Nanobody replacements against UPF0102 protein E6G46_02310

The target is the bacterial UPF0102 protein E6G46_02310.

Target sequence: MERRELGQIGESLAATYLAGCGWDIVDRNVRYREGEIDIVAARGGILAFVEVKTRRSVAFGSPAEAVTWRKQRRIRSLASRYLAEHHPRAHAIRFDVVDIARDRGGFLVTHLEGAF

Starting nanobody, numbered sequentially along the chain: EVQLVESGGGLVQAGGSLRLSCAASGFTVSKDVYYWYRQAPGKQRVVVASILSGRNPNYSNSVKGRFTISRDNAKNTVYLQMNSLKPEDTAVYYCARGDLLSPYIDIHWGQGTQVTVSS

This is the structural model for those sequences.
């Protein structure tokens, strides 16, 4: 499976997983000139900006592998812009990672709440 | 064993409509999601529509407003109504079902149905 195809599948699965866990999927693939927000999700007064990581198998890397500091800063900047443009109702903002790893005939999903 | 059988594909002129069906059989789970994927010749397989537990449809930007995914629970069948078809919609369309068995999502694939849109 090509990396781009895996990434597209992974983002869809992440949104599905979050929705199945009771998150409202507010927005997806929010594009700006300087980058993209993968998923914006809301639950219980929390608005989460979610970065999706996909791995071609559970043997490559780990869910705990950090998003680089440079990537974190970019995502925070994009989130600030999103908030200014959309004015969503939320009591708290959070930055999450959802890791999707292929495992035999399915996918293992790890949701790292407040990952950065 | 879960089996997904797609039908409704064919040849249609640009601007026309088709309705794809995906009949599911076998085991069911309380939390599932159905997808329609498509794969154009020489291209990667991509998601065009999804529906979570029968209620929350989602669409790719390229088909939003033209395609509608729906589910008939009584028939255990998912549909993709495709309107205002364009030549770039030409692809093999696959039905897939994800069963949410936290922390896993198990994926079941159909065999695909060809849609060809002529100009």
């Amino acid at each position: 499976m090509e990396r781009r195809e895996l990434g597209q599948i992974g983002e869809s699965l992440a949104a599905t997983y979050l929705a199945g866990c009771g998150w409202d999927i507010v927005d997806r693939n929010v594009r700006y000139r300087e980058g993209e927000i993968d998923i914006v999700a809301a639950r219980g007064g929390i608005l989460a900006f979610v970065e999706v990581k996909t791995r071609r198998s559970v043997a490559f890397g780990s869910p705990a592998e950090a998003v680089t500091w440079r990537k974190q800063r970019r995502i925070r900047s994009l989130a600030s812009r999103y908030l200014a443009e959309h004015h969503p109702r939320a009591h708290a903002i959070r930055f999450d990672v959802v890791d999707i790893a292929r495992d035999r005939g399915g996918f293992l999903v790890t949701h790292l709440e407040g990952a950065f | 064993e879960v089996q997904l059988v797609e039908s409704g594909g064919g040849l249609v002129q640009a601007g026309g409509s088709l309705r794809l069906s995906c009949a599911a059989s076998g085991f069911t789970v309380s939390k599932d999601v159905y997808y329609w994927y498509r794969q154009a010749p020489g291209k990667q397989r991509v998601v065009v529509a999804s529906i979570l537990s029968g209620r929350n449809p989602n669409y790719s930007n390229s088909v939003k407003g033209r395609f509608t995914i729906s589910r008939d629970n009584a028939k255990n069948t998912v549909y993709l109504q495709m309107n205002s078809l364009k030549p770039e919609d030409t692809a093999v369309y696959y039905c897939a079902r994800g069963d949410l068995l936290s922390p896993y999502i198990d994926i079941h694939w159909g065999q695909g149905t060809q849609v060809t849109v002529s100009s």

All structures here are computer models, and every effect on binding is predicted from them, not measured.

Mutant 1. V33L lengthens a CDR1 side chain that rests against the target's helical T16. The replacement is computed to be unfavorable, and V33 stays. No reliable binding geometry emerges, so the reason is a guess: leucine may be too long for the space valine fills.

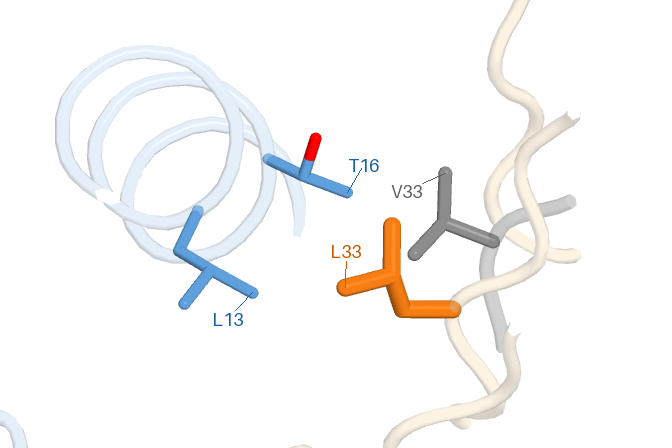
V33L beside target L13 and T16, with the old side chain in gray, the new one in orange and target residues in blue. Only one of the repeated predictions is pictured each time, with dashes for its possible hydrogen bonds; the text goes by what most predictions agree on, which may be fewer bonds.

Mutant 2. V33H puts a polar ring in place of the same valine against target T16. It ranks lower than the starting design and is dropped. Its placement on the target is also uncertain. Histidine and leucine differ in chemistry but are both larger than valine, which suggests a limit on size.

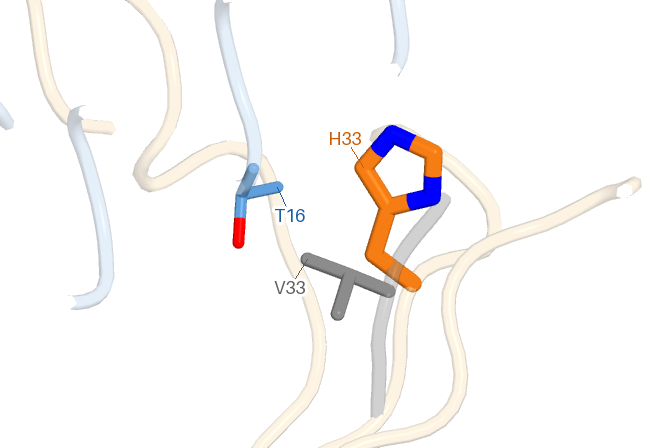
V33H laid onto the earlier design's pose, with target T16.

Mutant 3. Y35D replaces a CDR1 tyrosine, which lies against target L13 and hydrogen-bonds to target T16, with a short acid. The prediction comes out about level, and Y35 is retained. The aspartate hydrogen-bonds to target S12, while binder L100 gains contact with target Y17 and binder W109 with target I9. These gains may offset the loss of the ring.

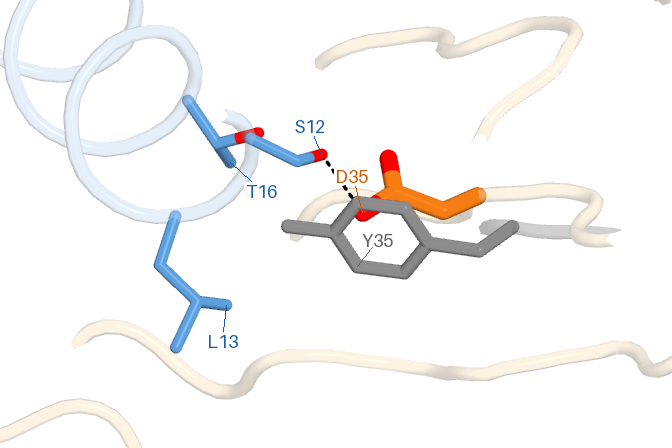
Y35D with target S12, L13 and T16.

Mutant 4. P103A changes a CDR3 proline that touches target L108 and forms a backbone hydrogen bond with target V109, both on a strand. The mutant comes out behind in the prediction, so proline remains. No dependable arrangement of the complex is found. Alanine may give up proline's restraint on the loop without offering anything in return.

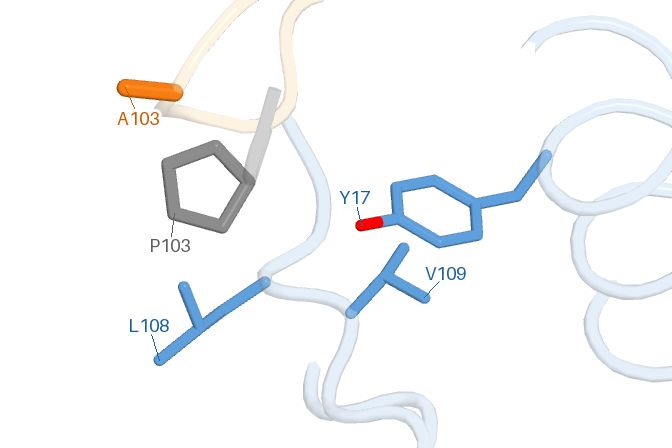
P103A laid onto the earlier design's pose, with target Y17, L108 and V109.

Mutant 5. Y104V puts a small branched residue in place of the CDR3 tyrosine that hydrogen-bonds to target D103 and leans on target D103 and L108. It ranks lower and is not kept. The new contacts cannot be read with confidence, but valine probably lacks the reach to span these strand residues, and it has no hydroxyl to offer.

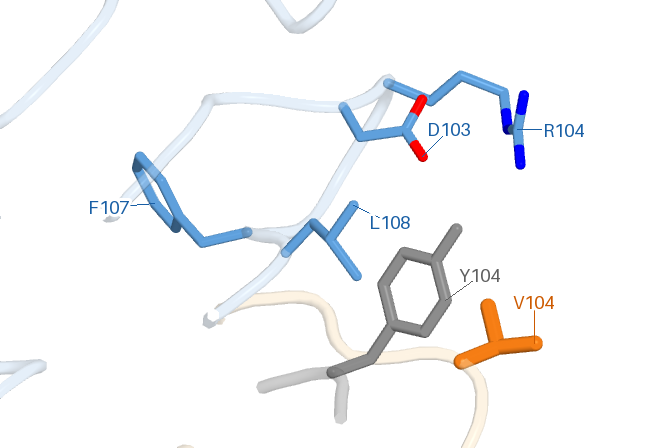
Y104V laid onto the earlier design's pose, with target D103, R104, F107 and L108.

Mutant 6. N56S shortens a polar CDR2 residue that has no lasting contact with the target. The replacement is computed to be favorable, making this the best design so far. Serine does not engage the target either, but in the binder's framework R45 now meets target E5 and W109 meets target I9. The benefit is presumably indirect, since no local contact explains it.

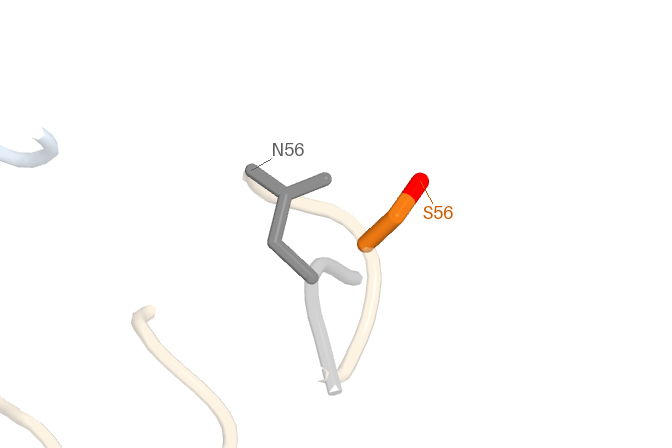
N56S, with no target residue close enough to be drawn.

Mutant 7. Y35N, made on the design carrying S56, exchanges the tyrosine for a small amide. The tyrosine touches target L13 and T16 and hydrogen-bonds to the latter. The mutant ranks far lower, and Y35 stays. The model settles on no clear pose. Losing the ring cannot be the whole explanation, because aspartate is tolerated in mutant 3; the difference in charge or in the parent design may matter.

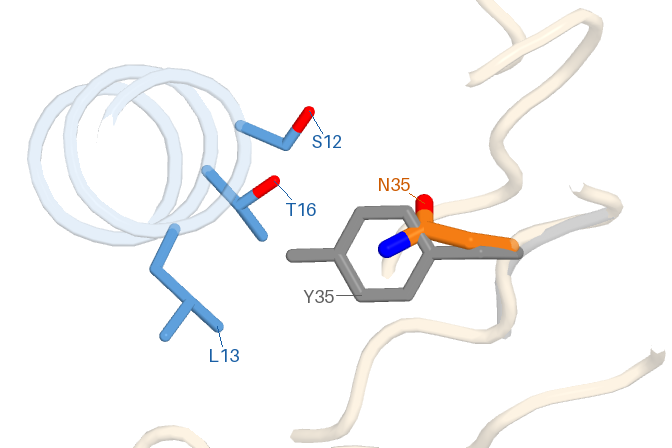
Y35N laid onto the earlier design's pose, with target S12, L13 and T16.

Mutant 8. K31G removes the side chain of a CDR1 lysine that hydrogen-bonds to the backbone of target G20, at the end of the helix. In the prediction it comes out far behind, so lysine is kept. The bound geometry is left uncertain. Lysine plausibly suits the exposed carbonyls at a helix end, and glycine may also loosen CDR1.

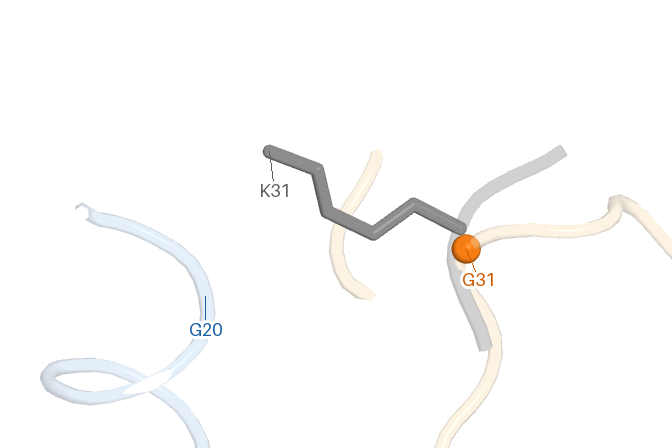
K31G with target G20.

Mutant 9. V33L again substitutes leucine for the valine against target T16, this time with S56 present. It is computed to be strongly unfavorable and is discarded. Once more there is no trustworthy pose. A loss on both backgrounds strengthens the inference that this spot on the helix suits a compact side chain.

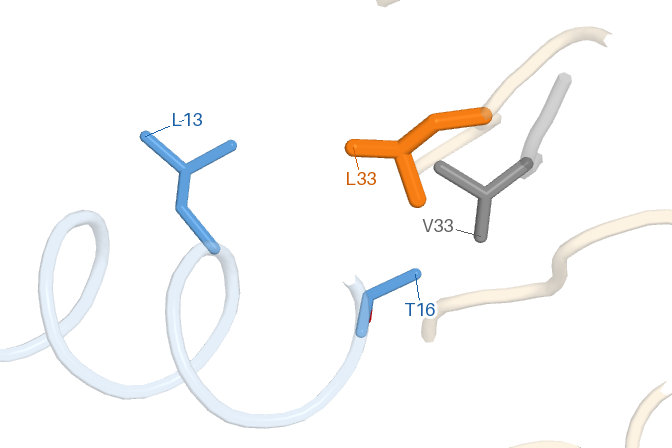
V33L with target L13 and T16.

Mutant 10. P103N places a polar amide at the CDR3 proline, whose steady contact in the best design so far is its backbone hydrogen bond with target V109. The mutant comes out ahead in the prediction, and N103 is carried forward with S56. The backbone bond survives; elsewhere, binder R55 settles against target A19 and binder I107 leaves target L13. Since alanine fares poorly here, simply removing proline is unlikely to be the cause. Asparagine may favor a suitable turn in the loop, though its contacts do not show this.

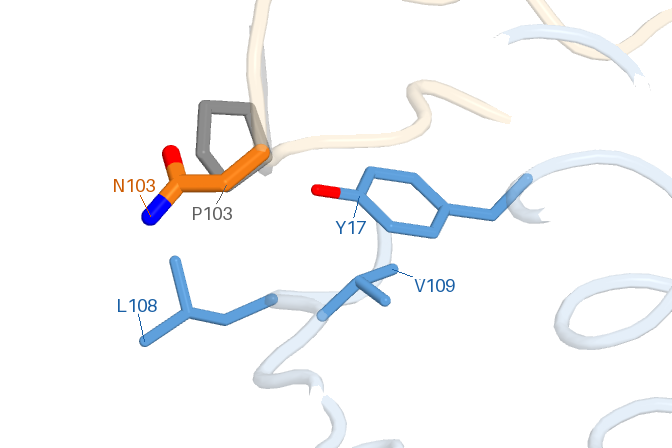
P103N with target Y17, L108 and V109.

Mutant 11. R55G removes a CDR2 arginine that lies against target A19 and hydrogen-bonds to the backbone of target A19 and W23. The result ranks far lower, and R55 stays. Glycine makes no persistent contact, and target T16 loses its hydrogen bond with binder Y35 and its contact with binder L100. The long arginine likely anchors the binder at the helix end, helping hold the other loops in place.

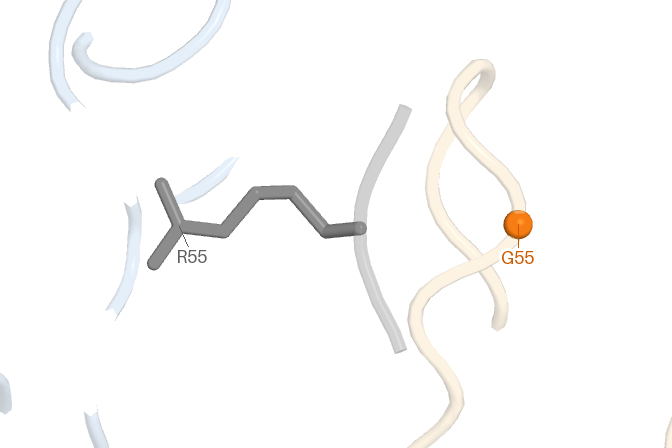
R55G with the old binder laid onto the new pose and no target residue close enough to be drawn.

Mutant 12. Y104L swaps the CDR3 tyrosine for an aliphatic side chain. At this stage the tyrosine covers target D103, G106, F107 and L108 and hydrogen-bonds to the backbone of target D103 and G106. The replacement is computed to be highly unfavorable and is not adopted. Leucine touches only target F107, and the binder shifts position. Together with the valine result, this suggests that hydrophobicity alone cannot stand in for a broad ring with a hydroxyl.

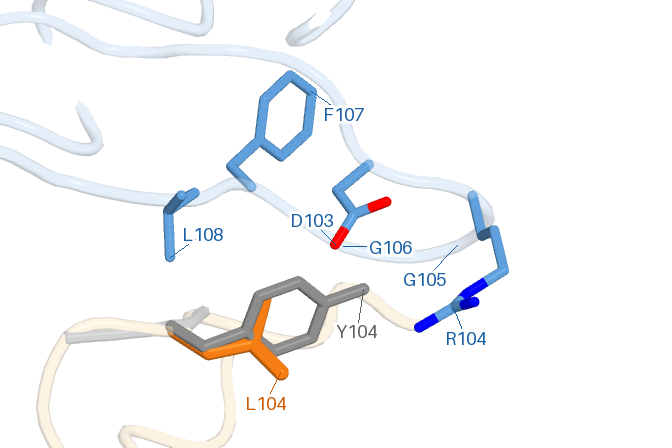
Y104L with the target segment from D103 through L108.

Mutant 13. I107M gives the binder a flexible, unbranched side chain where its CDR3 isoleucine contacts target F107. This mutant ranks higher, and M107 joins S56 and N103 in the best design so far. Methionine keeps the contact with target F107 and adds a backbone-to-backbone hydrogen bond with target G105. Removing the branch beside the main chain may let CDR3 approach the target's loop more closely.

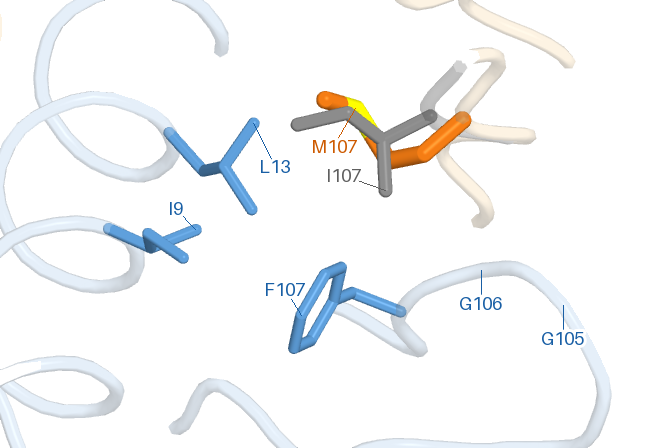
I107M with target I9, L13, G105, G106 and F107.

Mutant 14. L100V shortens the CDR3 leucine that sits on target T16. It comes out far behind in the prediction, so leucine remains. Valine touches target T16 and Y17. Binder K31 and L52 gain packing against target G20 and A15, respectively, while binder Q44 loses target R4. Binder Y35 trades its hydrogen bonds with target T16 and the S12 backbone for bonding to the target's L13 backbone. The shorter, beta-branched residue seems to reseat the binder less favorably along the helix.

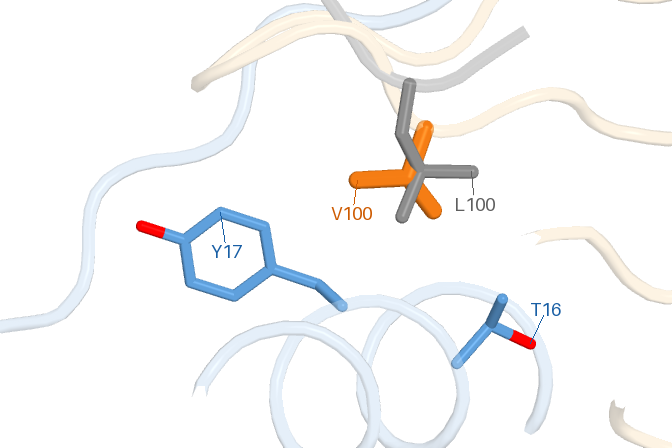
L100V with target T16 and Y17.

Mutant 15. N58D adds a negative charge at a CDR2 position with no steady target contact. The ranking is essentially unchanged, and N58 is retained. Aspartate does form a salt bridge with target R28, but the cost of drawing the charges away from water may cancel the gain.

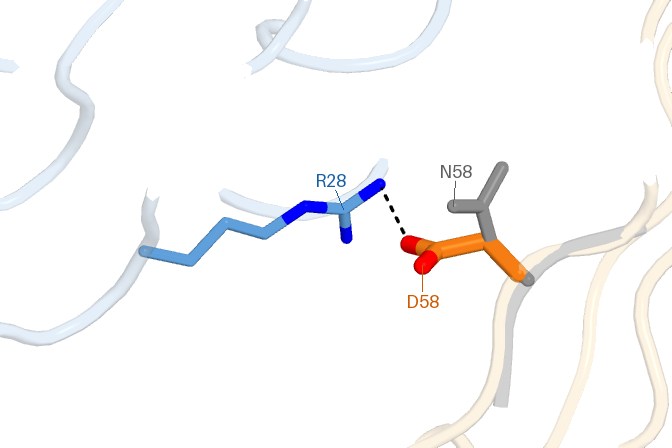
N58D with target R28.

Mutant 16. L100T replaces the leucine on target T16 with a small polar residue. It is computed to be strongly unfavorable and is dropped. Threonine only grazes target T16 and Y17. Binder K31 gains packing with target G20, binder Y35 meets target I9, and binder S50 hydrogen-bonds to target S12. As with valine, however, Y35 loses its hydrogen bonds to target S12 and T16, and binder Q44 leaves target R4. The shared losses point to side-chain shape more than polarity.

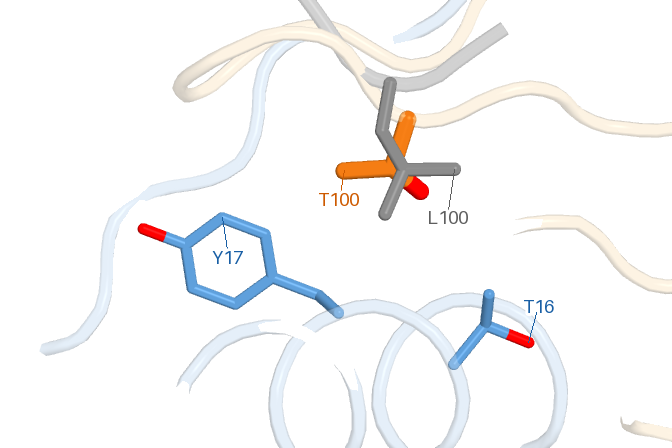
L100T with target T16 and Y17.

The best design overall is mutant 13, carrying N56S, P103N and I107M. It ranks far higher than the starting design, and its interface is predicted with moderate confidence.

Final sequence: EVQLVESGGGLVQAGGSLRLSCAASGFTVSKDVYYWYRQAPGKQRVVVASILSGRSPNYSNSVKGRFTISRDNAKNTVYLQMNSLKPEDTAVYYCARGDLLSNYIDMHWGQGTQVTVSS

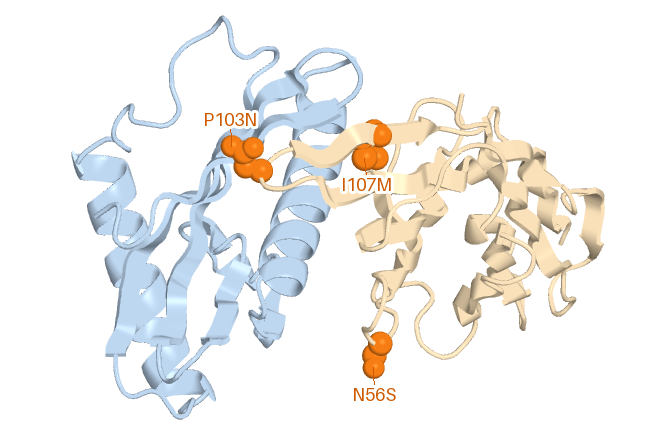
The whole final complex, with the target in pale blue, the binder in pale orange and the side chains that differ from the start as orange spheres.

The predictions favor a binder that holds both the target's first helix and the strand region from D103 to V109. Along the helix, they prefer a compact V33 and a leucine at binder position 100 against target T16, with binder Y35 hydrogen-bonding nearby; aspartate is tolerated at 35, but asparagine is not. At the helix end, the binder's long donors K31 and R55 reach the target backbone, while its framework Y37, Q44, R45 and W109 cover target R4, E5 and I9.

On the strand side, the predictions favor backbone pairing through binder N103, I105 and M107, hydrophobic side chains at 105 and 107, and tyrosine at 104. Serine is preferred to asparagine at binder position 56, despite making no steady contact. The binder changes they argue against are larger residues at 33, glycine at 31 or 55, short beta-branched residues at 100, alanine at 103 and aliphatic residues at 104.